# Reworking an antibody against a thiamine-binding protein domain

The starting design was an antibody Fv that sat across a helix, a strand and neighbouring loops of a thiamine-binding protein domain-containing protein from Actinomycetota.

Target: MARLDFTVEPFHEGRPGAHVTAPVDALSERGVEVDFGAFGTSCEIDPDALPEAIADVVRAAFANGATRLTIEVAGGDGESA

Starting design: VH: QVQLQESGPGLVKPSETLSLTCTVSGFSVSEITVHWVRQAPGKGLEWLGVIYITGRTNYNTPFTSRLTISVDTSKNQFSLKLSSVTAADTAVYYCARSRELALEHWGQGTLVTVSS VL: EIVLTQSPDFQSVTPKEKVTITCRASQSVDVFLHWYQQKPDQSPKLLIKHASELESGIPSRFSGSGSGTDFTLTINSLEAEDAATYYCQQSLSTPWTFGQGTKLEIK

Predicted structure:
Amino acid sequence: MARLDFTVEPFHEGRPGAHVTAPVDALSERGVEVDFGAFGTSCEIDPDALPEAIADVVRAAFANGATRLTIEVAGGDGESA
Amino acid sequence: QVQLQESGPGLVKPSETLSLTCTVSGFSVSEITVHWVRQAPGKGLEWLGVIYITGRTNYNTPFTSRLTISVDTSKNQFSLKLSSVTAADTAVYYCARSRELALEHWGQGTLVTVSS
Amino acid sequence: EIVLTQSPDFQSVTPKEKVTITCRASQSVDVFLHWYQQKPDQSPKLLIKHASELESGIPSRFSGSGSGTDFTLTINSLEAEDAATYYCQQSLSTPWTFGQGTKLEIK
Repeated sequence: MARLDFTVEPFHEGRPGAHVTAPVDALSERGVEVDFGAFGTSCEIDPDALPEAIADVVRAAFANGATRLTIEVAGGDGESA
Repeated sequence: QVQLQESGPGLVKPSETLSLTCTVSGFSVSEITVHWVRQAPGKGLEWLGVIYITGRTNYNTPFTSRLTISVDTSKNQFSLKLSSVTAADTAVYYCARSRELALEHWGQGTLVTVSS
Repeated sequence: EIVLTQSPDFQSVTPKEKVTITCRASQSVDVFLHWYQQKPDQSPKLLIKHASELESGIPSRFSGSGSGTDFTLTINSLEAEDAATYYCQQSLSTPWTFGQGTKLEIK
């Protein structure tokens, strides 16, 4: 599993706008569970599905008024290598 | 407009398999995420599971061994199968489309009675 | 599993009065809490999503508030047609869960 972390601006804890909730909705449509909080959104994704998930997050955020989106992607734990 | 309509046999004998379909109009089944929810007579709502646009499923814990949710793109339908039914499975069964993480569109529901 | 507990289970209410229904989650669901209305022999109907966003076509007398673990559905001036059972539901984590329901009756 790969780790996807992202933050969407502007952000108001407890009162997120559509630019923040729409990316979460897009990931949910793919069956991805997220940790949603004040420090951004975090989830684990099958590496094969990761490109499409990122595309959906980017599209959803900017279609709904995001001014900045920060994405960090990390590989798995590396134990298989 | 998205419309969802459940259909099924109405009466199922104990130990047999309950089989339902959810017919979708207005959208392709490959474009929507659908959940199944049931309600025993006079009782609350119980989430059974979901099928995502990817075809992946997730089932509520009590049902993992008995429940199968699937999709048939050629018929534009979702299906639910629940094996080894008992009287406790008597309920109205709903299919519902989620959007924005809420259950936005619900079918009319279909009553399934499990009885000898 | 996130447990949602509604209060009260049942309330008999006079028309035009303000009604408040609460929903408490066993752990934070942030704003991913939704409210449904179900009238006898009907499917549930989405009223409010994301704790406070009123669905299109729902009368403005309905409102929702809260985040985290404590949520409230308010009907500011109850009408006879509002007699129904109301459910909260969380969608932050699978399994998705519903509150046990609150039945409103008209006096």

The heavy chain covered the target helix around D25, S28 and E29, while the light chain reached target P16, E33 and F36. Numbering is sequential along each chain, not an antibody scheme. Every structure and binding outcome here came from computation rather than experiment.

## Heavy-chain I53K and R56S, light-chain D30Q and V31I

The predicted verdict on these replacements was reduced binding. Originally, heavy-chain I53 and R56 hydrogen-bonded to the target backbone at E29 and G31, while light-chain D30 met target F36 and V31 met target G14 and P16. The variant could not be placed reliably, and no single replacement could be blamed.

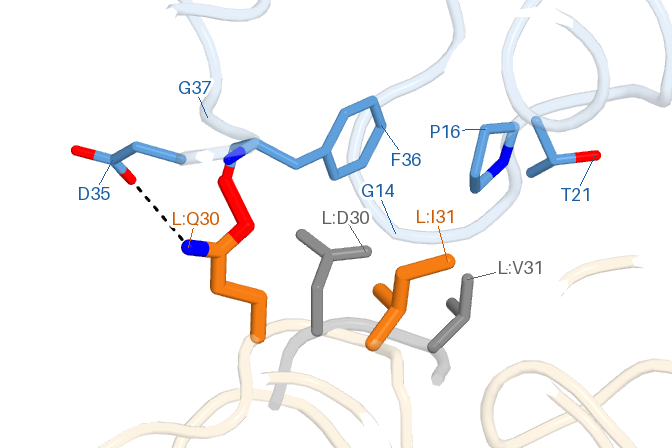
Light-chain D30Q and V31I near target G14, P16 and F36, with old side chains gray, new ones orange and target residues blue. Each close-up shows one of several predicted models, with close polar atoms joined by dashes; the discussion ignores those that don't recur across predictions.

## Heavy-chain E100F

According to the model, E100F likely had little effect on binding. Both residues lay against target D25 and hydrogen-bonded to it through their backbone, which may explain why this CDR-H3 position tolerated the swap. Heavy-chain T33 lost its bond to target E29. The starting design remained the current lead.

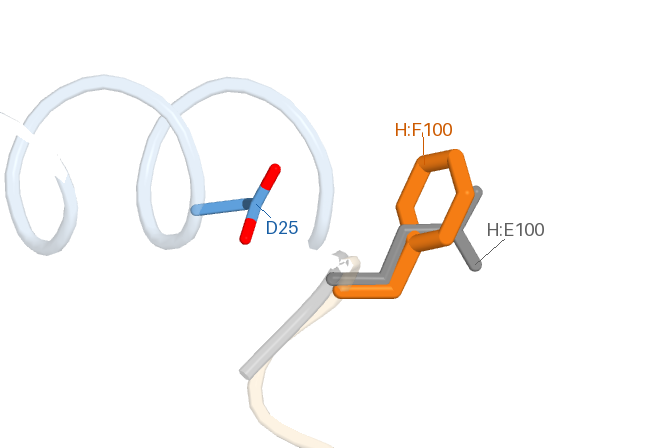
Heavy-chain E100F beside target D25.

## Heavy-chain E100R, light-chain L92V

What this pair produced was far weaker predicted binding. Heavy-chain E100 had contacted target D25, and light-chain L92 had grazed target V34 and F36. Arginine might seem a natural partner for aspartate, but no dependable bound arrangement emerged to explain the drop.

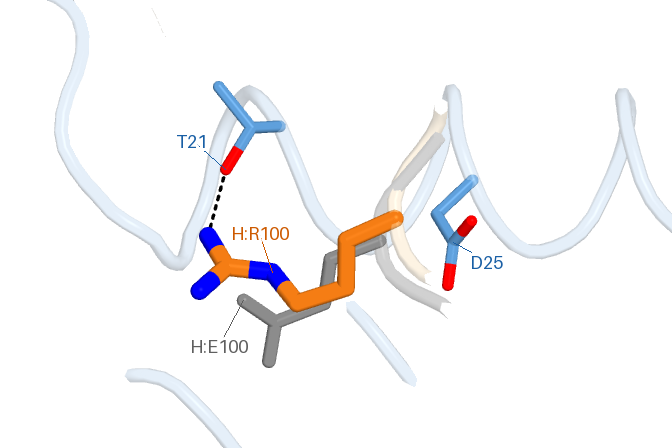
Heavy-chain E100R near target T21 and D25.

## Heavy-chain I32E and Y52S, light-chain L92K and S93R

The model said this set greatly weakened the interface. Heavy-chain Y52 had rested across target S28 through G31, whereas the other replaced residues made only glancing contact. Losing that broad aromatic surface was a plausible cause, but the replacements came together and the variant's placement was uncertain.

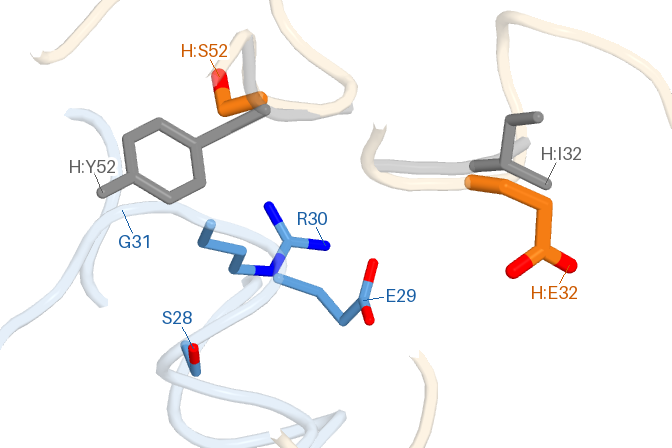
Heavy-chain Y52S and I32E near target S28 through G31, with the variant laid onto the earlier design's pose.

## Heavy-chain I53K and E100F, light-chain S93R and T94R

With these replacements, predicted affinity improved greatly, and the variant became the current lead. In CDR-L3, S93 had only brushed target E33, but R93 formed a salt bridge with target D35 and a hydrogen bond to the V34 backbone. Light-chain T94 had hydrogen-bonded to target E33. R94 bonded to it through its own backbone, added a salt bridge and reached the backbone of target G31.

Heavy-chain K53 stayed against target E29 and F100 kept the backbone bond to target D25, although heavy-chain T54 lost target R30. Long, positive side chains plausibly suited this acidic stretch, but the gain belonged to the whole set.

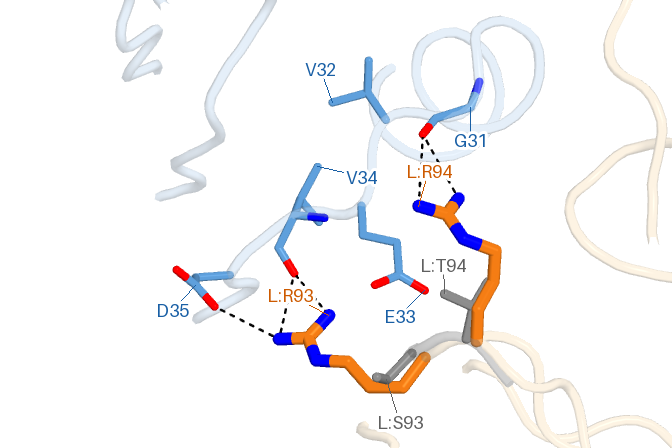
Light-chain T94R and S93R along target G31 through D35.

## Light-chain D30M

The computed change for D30M was a large decrease in binding. In CDR-L1, methionine kept aspartate's contact with target F36 and added P16. Light-chain S67 gained a bond to the target G14 backbone, while heavy-chain K53 lost its packing against target E29. These contacts did not explain so steep a fall.

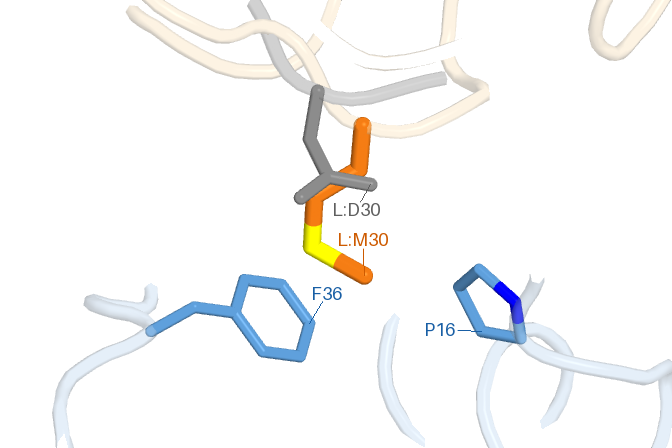
Light-chain D30M with target P16 and F36.

## Heavy-chain T33R

The verdict on T33R was reduced predicted binding. This CDR-H1 threonine had hydrogen-bonded to target E29. Arginine made salt bridges with target D25 and E29 and a hydrogen bond to S28, which looked favorable. Fitting a much larger side chain may have carried a cost that the contacts did not reveal.

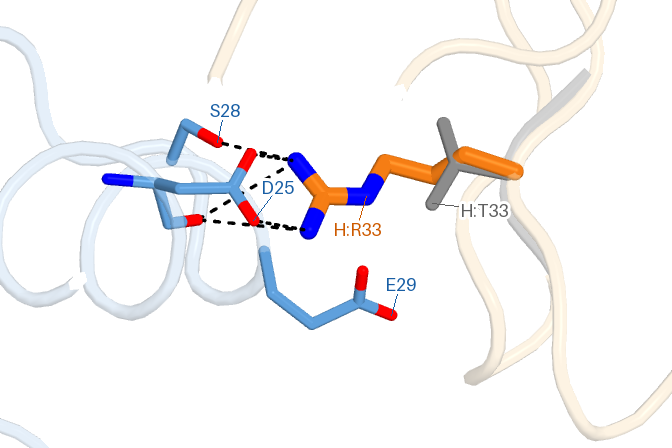
Heavy-chain T33R near target D25, S28 and E29, with the old binder laid onto the new pose.

## Light-chain R93L

From what the model said, R93L likely diminished binding. Leucine only skimmed target E33 and V34, giving up arginine's salt bridge to D35 and its bond to the V34 backbone. Made alone, this replacement suggested that those polar contacts mattered, since new packing elsewhere did not compensate.

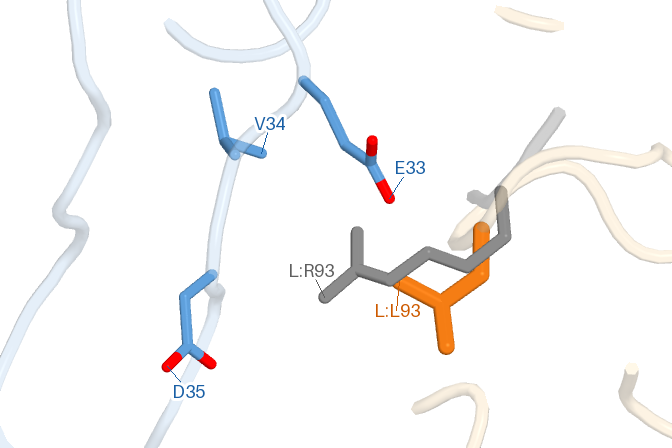
Light-chain R93L beside target E33, V34 and D35.

## Light-chain V31I

What V31I produced was tighter modelled binding, and it was carried forward. Both side chains rested against target P16, and light-chain S52 gained a hydrogen bond to the target G14 backbone. Isoleucine's extra carbon may have fitted the nonpolar proline ring more snugly.

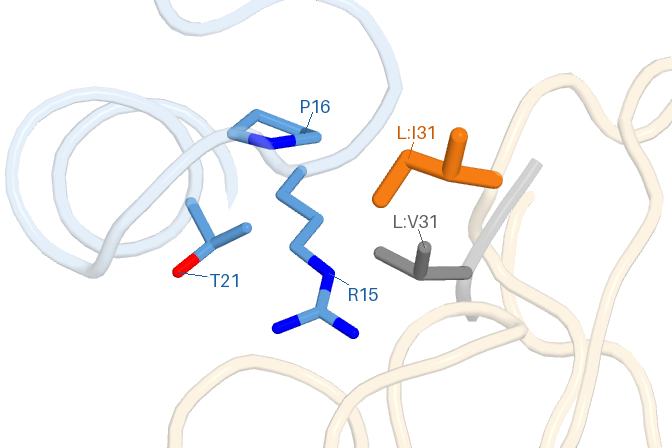
Light-chain V31I near target R15, P16 and T21.

## Heavy-chain S98Q

The model said S98Q strengthened the interface, making this variant the current lead. The CDR-H3 serine had made no consistent contact, whereas glutamine hydrogen-bonded to target D25 and S28. Its longer, neutral side chain apparently spanned the gap to the helix. Heavy-chain T33 and Y52 also gained packing, though some other contacts went, including a backbone bond from heavy-chain K53 to target E29.

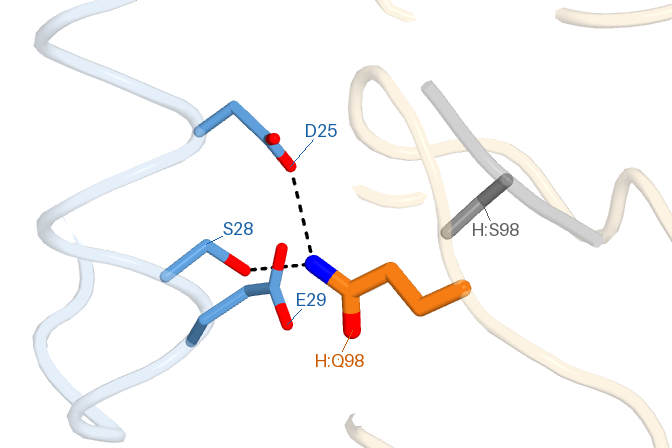
Heavy-chain S98Q with target D25, S28 and E29.

## Light-chain D30E

With D30E, predicted affinity stayed about level with the current lead, which was kept. Glutamate lay against target F36 just as aspartate had, preserving the charge and finding no new partner with its extra length.

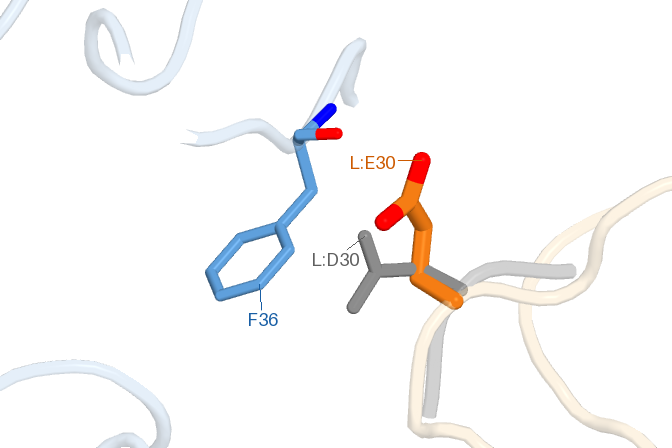
Light-chain D30E beside target F36.

## Light-chain D30K and F32V

The computed change for this pair was a decrease in binding. Light-chain F32 had touched target V24 and F36, but valine reached only F36. Lysine kept just a trace of aspartate's contact with that same ring, and heavy-chain L101 lost target S28. Poorer coverage of the hydrophobic patch was a reasonable explanation, though neither replacement was tested alone.

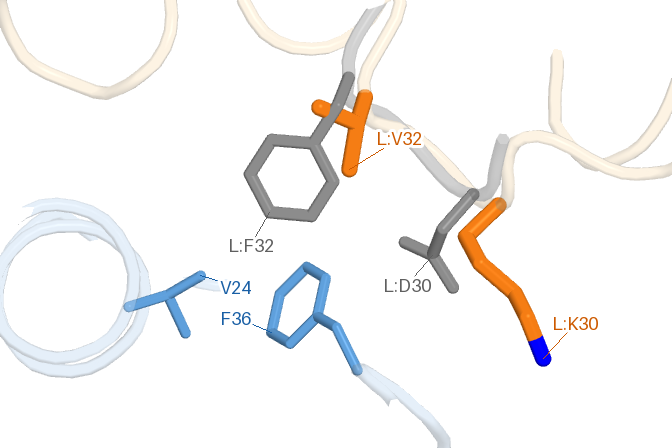
Light-chain F32V and D30K near target V24 and F36.

## Heavy-chain Q98D

The predicted verdict on Q98D was sharply reduced binding. Glutamine's hydrogen bonds to target D25 and S28 gave way to a negative charge close to target D25 and E29. Heavy-chain T33, Y52 and K53 lost contacts too. Repulsion from the acidic helix probably compounded the loss of a hydrogen-bond donor.

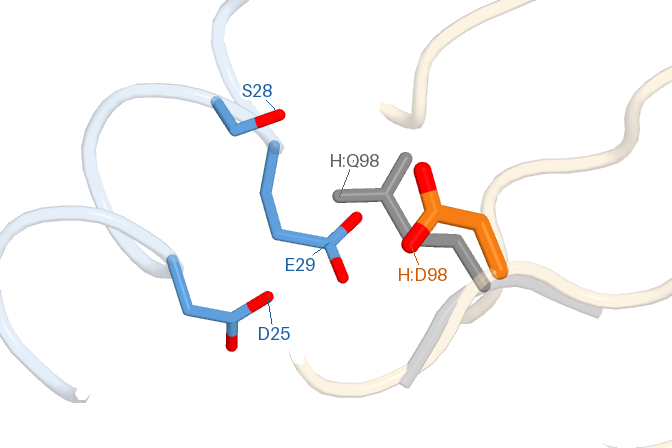
Heavy-chain Q98D with target D25, S28 and E29.

## Heavy-chain L101N, light-chain D30E

According to the model, this pair likely enhanced binding, and both joined the current lead. Heavy-chain L101 had leaned on target V24, D25 and S28. Asparagine kept the packing and backbone bond to D25 and added hydrogen bonds to the target backbone at T21 and D25. Light-chain E30 stayed against target F36. Because D30E alone had changed little, the gain probably came from asparagine's amide finding polar partners that leucine could not use.

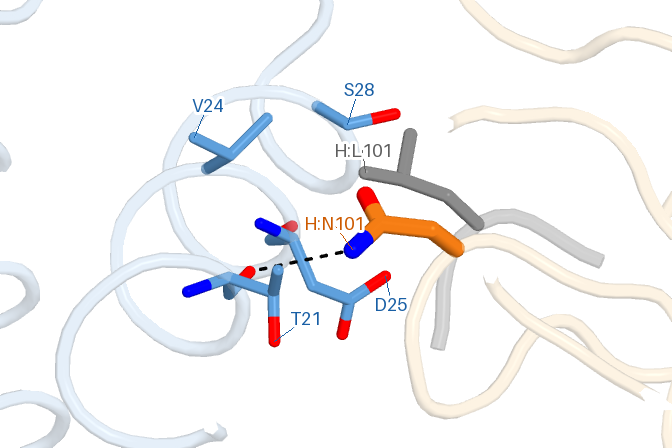
Heavy-chain L101N near target T21, V24, D25 and S28.

## Light-chain E30F

What E30F produced was essentially unaltered predicted binding, so glutamate stayed. Either side chain rested against target F36. An aromatic partner brought no clear advantage, and a negative charge was apparently not required.

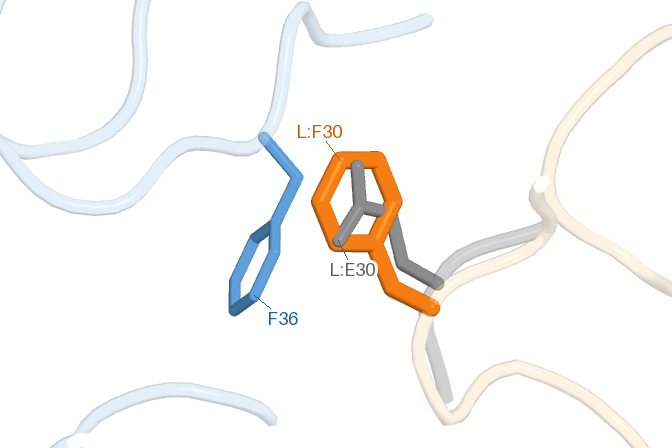
Light-chain E30F beside target F36.

## Heavy-chain R99H, light-chain S52E, R93N and R94Y

The model said this set severely weakened the interface. Light-chain N93 lost arginine's hold on target V34 and D35, while Y94 lay against target E33 without the former salt bridge or hydrogen bonds. Light-chain E52 turned a faint contact with target R15 into a salt bridge, and heavy-chain position 99 remained peripheral. Losing the CDR-L3 arginines probably outweighed the new bridge, though the effects were not separated.

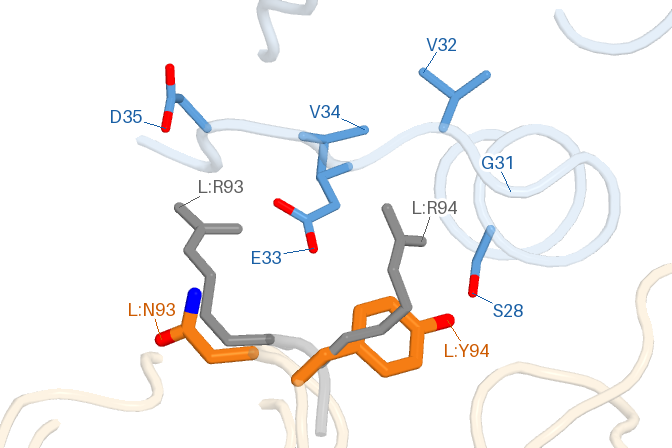
Light-chain R94Y and R93N near target G31, E33, V34 and D35.

## The final design

The best design carried heavy-chain I53K, S98Q, E100F and L101N with light-chain D30E, V31I, S93R and T94R. It was predicted to bind far better than the start, with a confidently modelled interface.

Final design: VH: QVQLQESGPGLVKPSETLSLTCTVSGFSVSEITVHWVRQAPGKGLEWLGVIYKTGRTNYNTPFTSRLTISVDTSKNQFSLKLSSVTAADTAVYYCARQRFNALEHWGQGTLVTVSS VL: EIVLTQSPDFQSVTPKEKVTITCRASQSVEIFLHWYQQKPDQSPKLLIKHASELESGIPSRFSGSGSGTDFTLTINSLEAEDAATYYCQQSLRRPWTFGQGTKLEIK

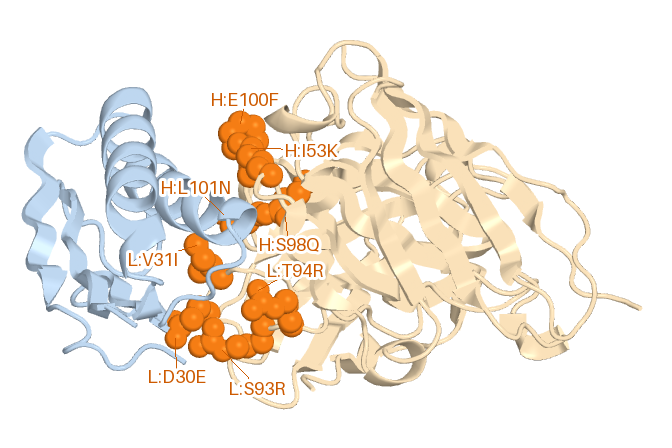
The whole final complex, with the target pale blue, the binder pale orange and side chains that differ from the start as orange spheres.

## What this target wants from a binder

Against the target helix at D25, S28 and E29, the predictions favored neutral hydrogen-bonding side chains: glutamine at heavy-chain 98, asparagine at 101 and threonine at 33. Heavy-chain Y52 supplied a broad aromatic surface, and K53 formed a salt bridge with target E29 in the final model, though neither was tested alone. Heavy-chain 100 bonded through its backbone and accepted glutamate or phenylalanine.

At target E33 and D35, the predictions favored arginines at light-chain 93 and 94, with the more direct evidence for 93. Nonpolar contacts completed the site, with light-chain isoleucine 31 on target P16 and the retained light-chain phenylalanine 32 over target V24 and F36.

The predictions argued against aspartate at heavy-chain 98, removal of the CDR-L3 arginines and, less certainly, shrinking heavy-chain Y52 or light-chain F32. They also disfavored arginine at heavy-chain 33 and methionine at light-chain 30, both of which added contacts yet lowered predicted binding.